The target is the MIP18 family-like domain-containing protein.

Target sequence: MAELKEKILEALKRVEDPELRLNVVDLGLIYGLVVSSGKVKIAMTATTPFCPYLPQLIKDVEKEAGQVSGVKDVTVEVVWAPPWSPAKLSAEAKAQLGIL

Starting minibinder sequence: SRREMERLKREFQQAFDEAMMQGVTKKDFKKVVREVERIAEAAKNHKLAERYRKHLERLKKYINSSRKERIAEVRRIHIIITIFAERVLPDQ

Here is the predicted structure of the unmutated complex.
């Protein structure tokens, strides 16, 4: 179960925001990941509610998580609380943006 | 001043939100550039002044770019300004 969760998180690093060119994990967009009996629930957010690419990011997250061996079902919930902030960026993402 | 920087941050945020709601028209993008210019001027004596100026110069290169490129650059500058503004202490 914990091993599968880690594999799912690694798979989600292949999902990139097409404009920022940063993956959803490093952007801090994944708020929750619960795995039970091959059923995966993902809580995710966006950097702004006005992001035009959010529907595509949801689809890509579902696709990448669903391709992990042992995953039978994926549900993605979009959440807005707490609001995303730049504090959620990984050190790697901050370096790529030239902030560090 | 600290009050001035906080006001400029709010005005920038309003311009960003409006731009994103409207799909970042060329007019919206120019307004965002003007708000970043105002922040950069207010921070000119801060240790991050050179960083603000470099990001402003990059942003200005996209004034005549495609809508897709304008959206990308506005999203990028929003993150950058938000973080830098949290670190700025006015040199007062």
């Amino acid at each position: 179960m914990a091993e599968l969760k880690e594999k799912i998180l690694e798979a989600l690093k292949r999902v990139e925001d097409p404009e920022l060119r940063l993956n959803v994990v490093d952007l801090g967009l994944i708020y929750g990941l619960v795995v039970s009996s091959g059923k995966v629930k993902i809580a995710m957010t966006a950097t702004t509610p006005f992001c035009p690419y959010l529907p595509q990011l949801i689809k890509d997250v579902e696709k990448e998580a669903g391709q992990v061996s042992g995953v039978k079902d994926v549900t993605v919930e979009v959440v807005w609380a707490p609001p995303w902030s730049p504090a959620k960026l990984s050190a790697e993402a901050k370096a790529q943006l030239g902030i560090l | 001043s600290r009050r001035e920087m906080e006001r400029l941050k709010r005005e920038f945020q309003q311009a960003f939100d409006e731009a994103m709601m409207q799909g970042v028209t060329k007019k919206d993008f120019k307004k965002v550039v003007r708000e970043v210019e105002r922040i950069a001027e207010a921070a000119k004596n801060h240790k991050l002044a050179e960083r603000y100026r470099k990001h402003l110069e990059r942003l200005k290169k996209y004034i005549n770019s495609s809508r897709k490129e304008r959206i990308a650059e506005v999203r990028r500058i929003h993150i950058i300004i938000t973080i830098f503004a949290e670190r700025v202490l006015p040199d007062q």

Every structure and every effect on binding described here comes from computation, not from experiment.

## Variant 1: R75E

Introducing R75E into helix 4 of the binder decreases its predicted affinity for the target. Binder Arg75 forms salt bridges with target Asp17 and Glu19 and rests against target Leu20. The glutamate variant cannot be placed reliably, so its contacts are unknown, but an acid facing two acids would plausibly be repelled. The starting design remains the incumbent, the best design so far.

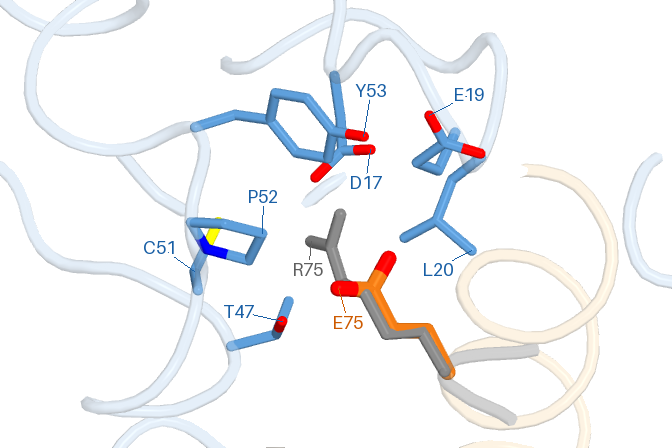
R75E, with the old side chain in gray, the new one in orange and target residues, including Asp17, Glu19 and Leu20, in blue. Throughout, dashed lines are the polar contacts of just the one model drawn; the text follows the consensus of the predictions, so the two can differ.

## Variant 2: R87Q

Per the model, R87Q in helix 4 probably boosts affinity. Binder Arg87 hydrogen-bonds to the backbone of target Ile99, whereas Gln87 makes no lasting contact with the target. That bond is evidently dispensable, though the contacts do not explain the gain. R87Q is carried forward.

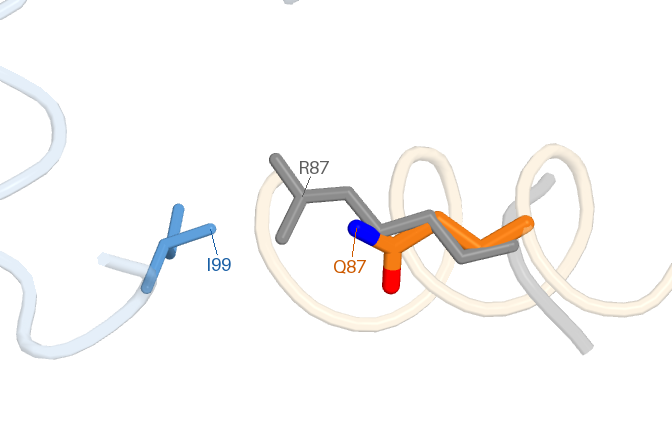
R87Q beside target Ile99.

## Variant 3: I71H

Predicted binding by the I71H variant far surpasses that of the incumbent. Binder Ile71, in helix 4, lies against target Glu19 but offers its carboxylate no polar partner. His71 keeps that packing, adds a hydrogen bond to Glu19 and reaches target Pro52. A ring that can both pack and hydrogen-bond seems well suited to this spot. Elsewhere, binder Ile83 gains contact with target Lys94, while binder Phe16 loses target Thr48. I71H joins the incumbent.

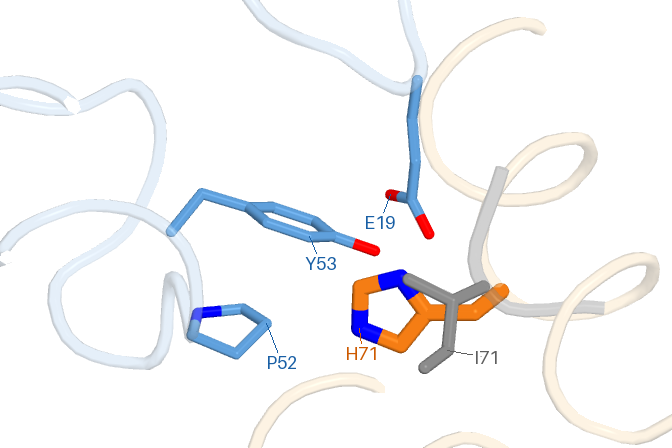
I71H with target Glu19, Pro52 and Tyr53.

## Variant 4: R51L

Per the model, R51L in helix 3 probably impairs recognition of the target. In the incumbent, binder Arg51 only grazes target Ile99. Leu51 holds no steady contact, although binder Phe84 now meets target Ile99. These small shifts give no clear reason for the decline, and the incumbent stands.

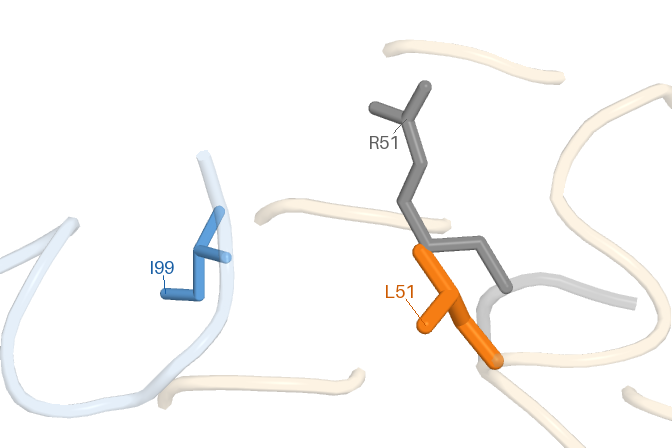
R51L near target Ile99.

## Variant 5: H55R, R75M, I79P

Introducing H55R into helix 3 with R75M and I79P in helix 4 greatly decreases predicted affinity. Binder Met75 lies against target Leu20 and Thr48 but lacks the arginine's salt bridges to Asp17 and Glu19 and its hydrogen bond to Thr47. Binder Ile79 touches target Leu20, Trp84, Pro86, Leu89 and Leu97, of which the proline keeps only Pro86 and Leu97. Binder position 55 loses its faint contact with target Leu97 and Gly98.

Lost charge pairing, reduced hydrophobic packing and proline's tendency to distort helices could all contribute, and their shares cannot be separated. None of these substitutions is kept.

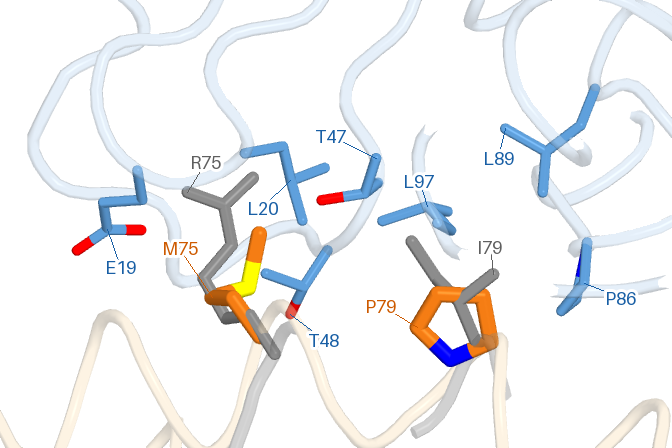
R75M and I79P among target residues including Glu19, Leu20, Thr48, Pro86 and Leu97.

## Variant 6: H78V, I80F, I83W

The model suggests that H78V, I80F and I83W, all in helix 4, together lower affinity. Binder position 78 has no stable target contact before or after. Binder Phe80 merely brushes target Ile99, where isoleucine packs, and binder Trp83 keeps target Pro86 and Ile99 but loses Lys94.

Binder Arg76 gains hydrogen bonds to the backbone of target Glu19 and Leu20, while binder Arg75 loses its bond to target Thr47. The larger rings may shift how the helix sits, but no single substitution can be blamed. The incumbent is retained.

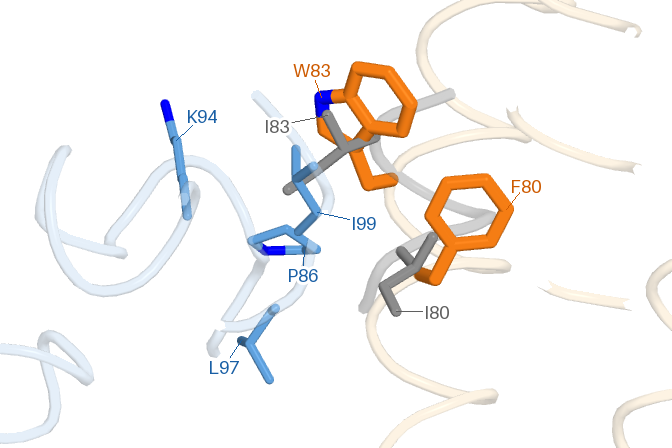
I83W and I80F with target Pro86, Lys94, Leu97 and Ile99.

## Variant 7: R75N

Computed binding by the R75N variant trails far behind that of the incumbent. Binder Asn75 hydrogen-bonds to target Glu19 but gives up the salt bridges and the contacts with target Leu20 and Thr47. Further along helix 4, binder Ile79 and Ile83 lose target Leu97 and Lys94, respectively. Since this substitution is made alone, it suggests that a short, neutral amide cannot replace arginine's charge and reach. Arg75 stays.

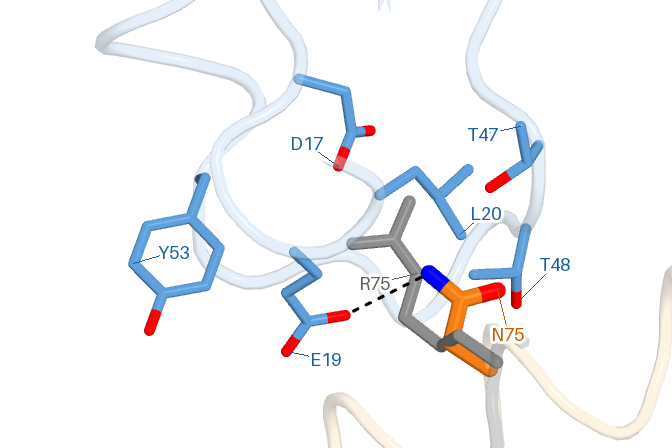
R75N facing target residues including Asp17, Glu19, Leu20 and Thr47.

## Variant 8: M21Y, R51F, R75H

Per the model, combining M21Y, R51F and R75H probably impairs recognition severely. In helix 1, binder Tyr21 sits against target Phe50 as methionine does, and in helix 3, binder Phe51 picks up target Gly98 and Leu100. Binder His75 hydrogen-bonds to target Glu19 and Thr47 and still touches Leu20, but forms no salt bridge.

The missing charge pairing is the likeliest cause, given the other substitutions at position 75, although this variant does not isolate it. The incumbent is unchanged.

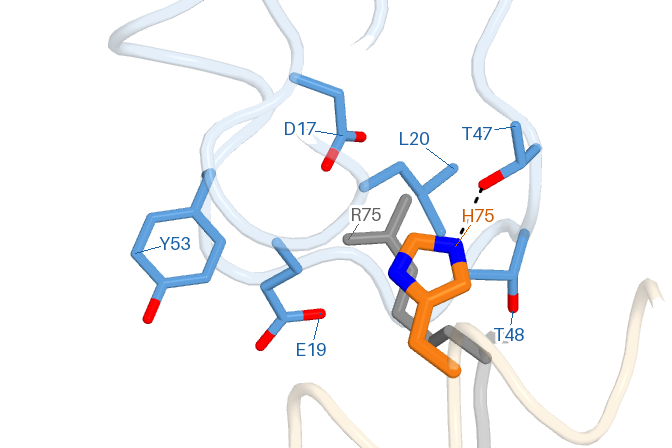
R75H with target residues including Asp17, Glu19, Leu20 and Thr47.

## Variant 9: A40L, R51L, I83Y

Introducing A40L, R51L and I83Y into the binder increases its predicted affinity. Binder position 40, in helix 2, makes no sustained target contact as either residue. Binder Leu51 now settles against target Leu100, and binder Tyr83 keeps the isoleucine's partners, target Pro86, Lys94 and Ile99. Binder Phe16 regains target Thr48, while binder Ile79 loses target Leu97.

R51L alone is unfavorable in variant 4, so the gain presumably depends on one or both accompanying substitutions, or on the combination. All three are carried forward.

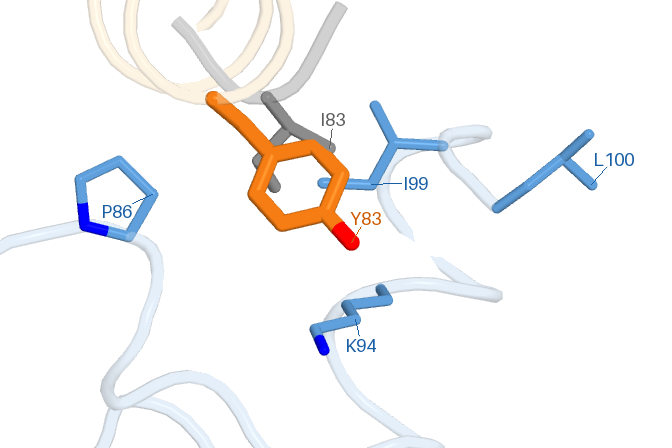
I83Y with target Pro86, Lys94, Ile99 and Leu100.

## Variant 10: Y83W

Per the model, Y83W probably does not alter affinity appreciably. Binder Trp83 retains the tyrosine's contacts with target Pro86, Lys94 and Ile99 and adds Ala87 and Leu100. The site appears to have room for a larger ring, but touching more residues brings no evident benefit. The incumbent keeps Tyr83.

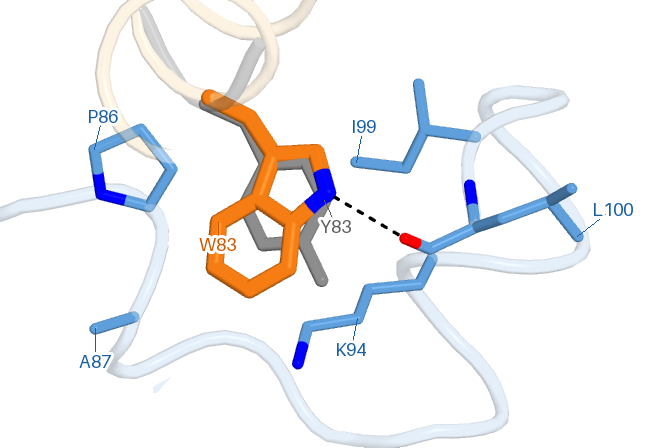
Y83W with target Pro86, Ala87, Lys94, Ile99 and Leu100.

## Variant 11: I80V

Predicted binding by the I80V variant resembles that of the incumbent. Both isoleucine and valine at binder position 80 rest on target Ile99, so the extra carbon of isoleucine seems to add little. Ile80 is retained.

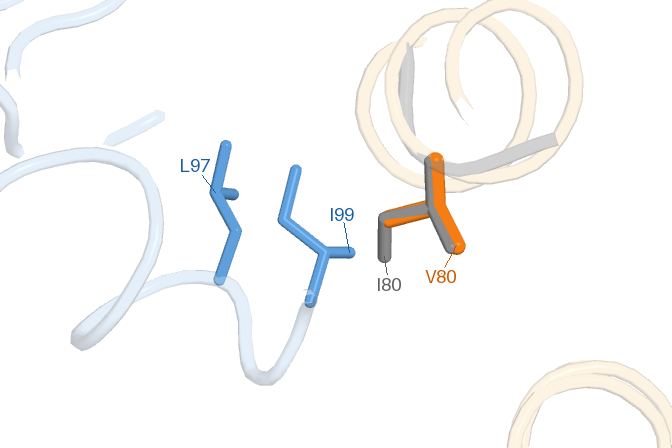
I80V beside target Leu97 and Ile99.

## Variant 12: R76K

According to the model, R76K in helix 4 probably leaves recognition intact. Binder Arg76 lies against target Leu97, whereas Lys76 only skims target Glu19 and Leu20. Unlike its neighbor Arg75, this arginine forms no salt bridge with the target, which may explain the tolerance. The substitution is not adopted.

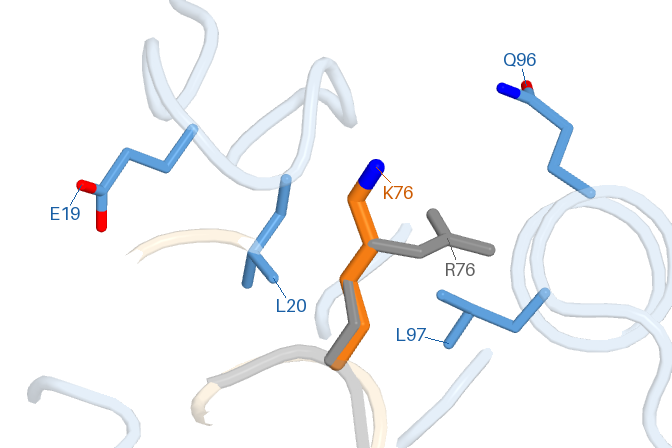
R76K with target Glu19, Leu20, Gln96 and Leu97.

## Variant 13: H55M, K68H, I80A

Introducing H55M, K68H and I80A leaves modelled affinity about the same. In helix 3, binder Met55 loses the histidine's hydrogen bond to the backbone of target Gly98 but packs against Gly98 and Ile99. In helix 4, binder His68 meets target Glu19 more fully than lysine does, while binder Ala80 hardly reaches target Ile99. Binder Arg76 gains a hydrogen bond to the backbone of target Glu19. Gains and losses may cancel, or each may be minor. The incumbent stands.

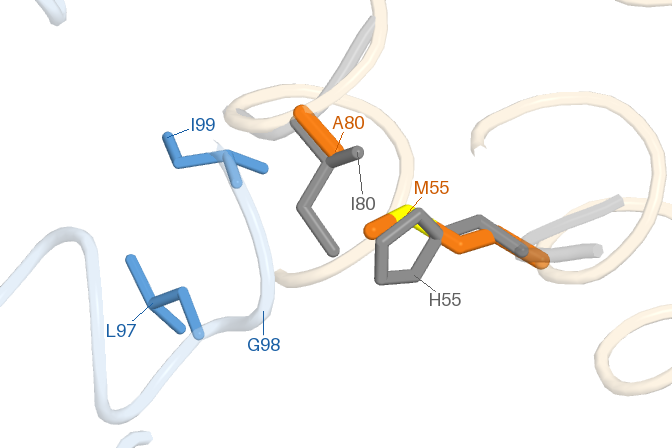
H55M and I80A with target Leu97, Gly98 and Ile99.

## Variant 14: R76V

Per the model, R76V probably has little effect on affinity. Binder Val76 trades the arginine's packing against target Leu97 for glancing contact with Glu19, Leu20 and Leu97, and binder Leu51 loses target Leu100. Together with R76K, this suggests that position 76 needs neither a charge nor a long side chain. The incumbent keeps Arg76.

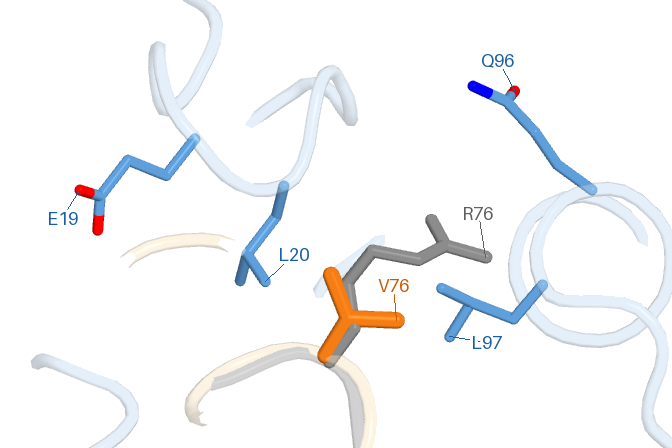
R76V with target Glu19, Leu20, Gln96 and Leu97.

## Variant 15: F16Q, I80L, E86I

Predicted binding by the variant carrying F16Q, I80L and E86I falls far short of the incumbent's. In helix 1, binder Gln16 loses the phenylalanine's contact with target Thr48. In helix 4, binder Leu80 keeps target Ile99 and adds Leu97, while binder Ile86 loses the glutamate's light contact with target Ser85, Pro86 and Ala87.

Earlier incumbents manage without the Thr48 contact, so its loss is an incomplete explanation. Phe16 might also support the binder's own fold, but the three effects are not separated. None is carried forward.

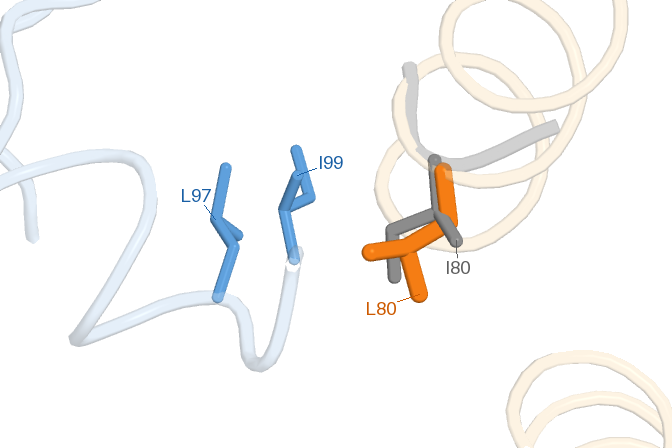
I80L beside target Leu97 and Ile99.

## Variant 16: H71I

Per the model, the reversion H71I probably impairs recognition. Binder Ile71 scarcely reaches target Glu19, losing both the hydrogen bond to it and the contact with target Pro52. Binder Leu51 also parts from target Leu100. This mirrors variant 3 and supports the inference that histidine helps by combining polar and packing contacts. His71 stays.

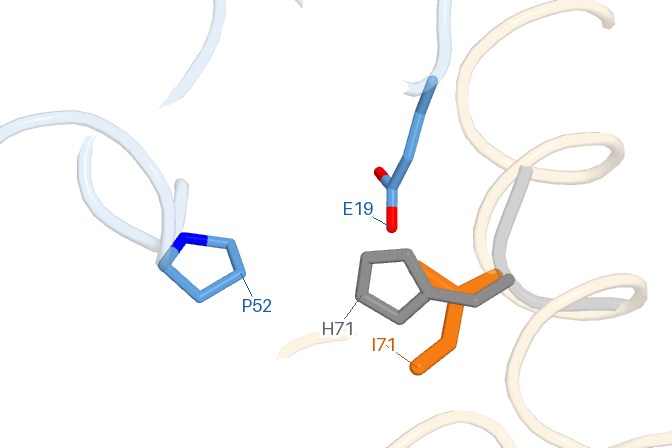
H71I with target Glu19 and Pro52.

## The final design

The best design is variant 9, which carries A40L, R51L, I71H, I83Y and R87Q. Its predicted binding is far better than that of the starting design, and its interface is modelled with confidence.

Final sequence: SRREMERLKREFQQAFDEAMMQGVTKKDFKKVVREVERILEAAKNHKLAELYRKHLERLKKYINSSRKERHAEVRRIHIIITYFAEQVLPDQ

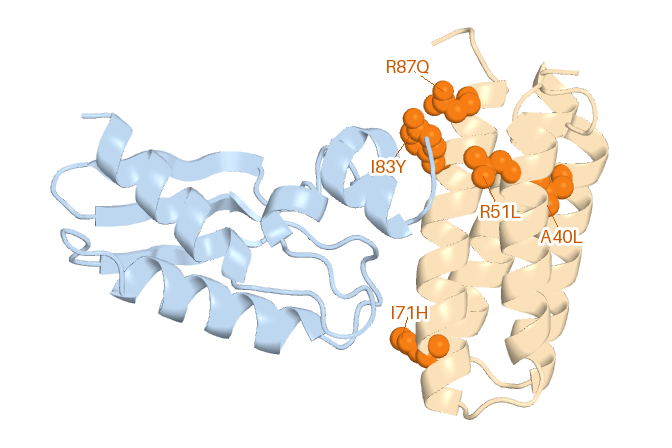
The whole final complex, with the target in pale blue, the binder in pale orange and side chains that differ from the start as orange spheres.

## What the target wants from a binder

The predictions favor an interface carried by binder helix 4, with two polar anchors. Arginine at position 75 pairs with target Asp17 and Glu19 and hydrogen-bonds to Thr47. Histidine at position 71 hydrogen-bonds to target Glu19 and rests on Pro52.

Further along the helix, the favored contacts are largely nonpolar. Binder Ile79 meets target Leu20, Trp84 and Pro86, and binder Thr82 also meets Pro86. A modest aliphatic side chain suffices at binder position 80, and tyrosine or tryptophan at position 83 covers target Pro86, Lys94 and Ile99. Binder position 76 tolerates lysine or valine.

Two other helices flank this core, though their individual contributions are less certain. In helix 1, binder Phe16 touches target Thr48, and binder Asp17, Met20 and Met21 lie against target Phe50. In helix 3, binder Leu51 and His55 meet target Leu100 and Gly98, respectively, with the leucine favored only in combination.

The predictions argue against replacing binder Arg75 or returning His71 to isoleucine. Proline at binder position 79, large rings at 80 and 83 together, and F16Q with E86I also warrant caution, although each is seen only alongside other substitutions.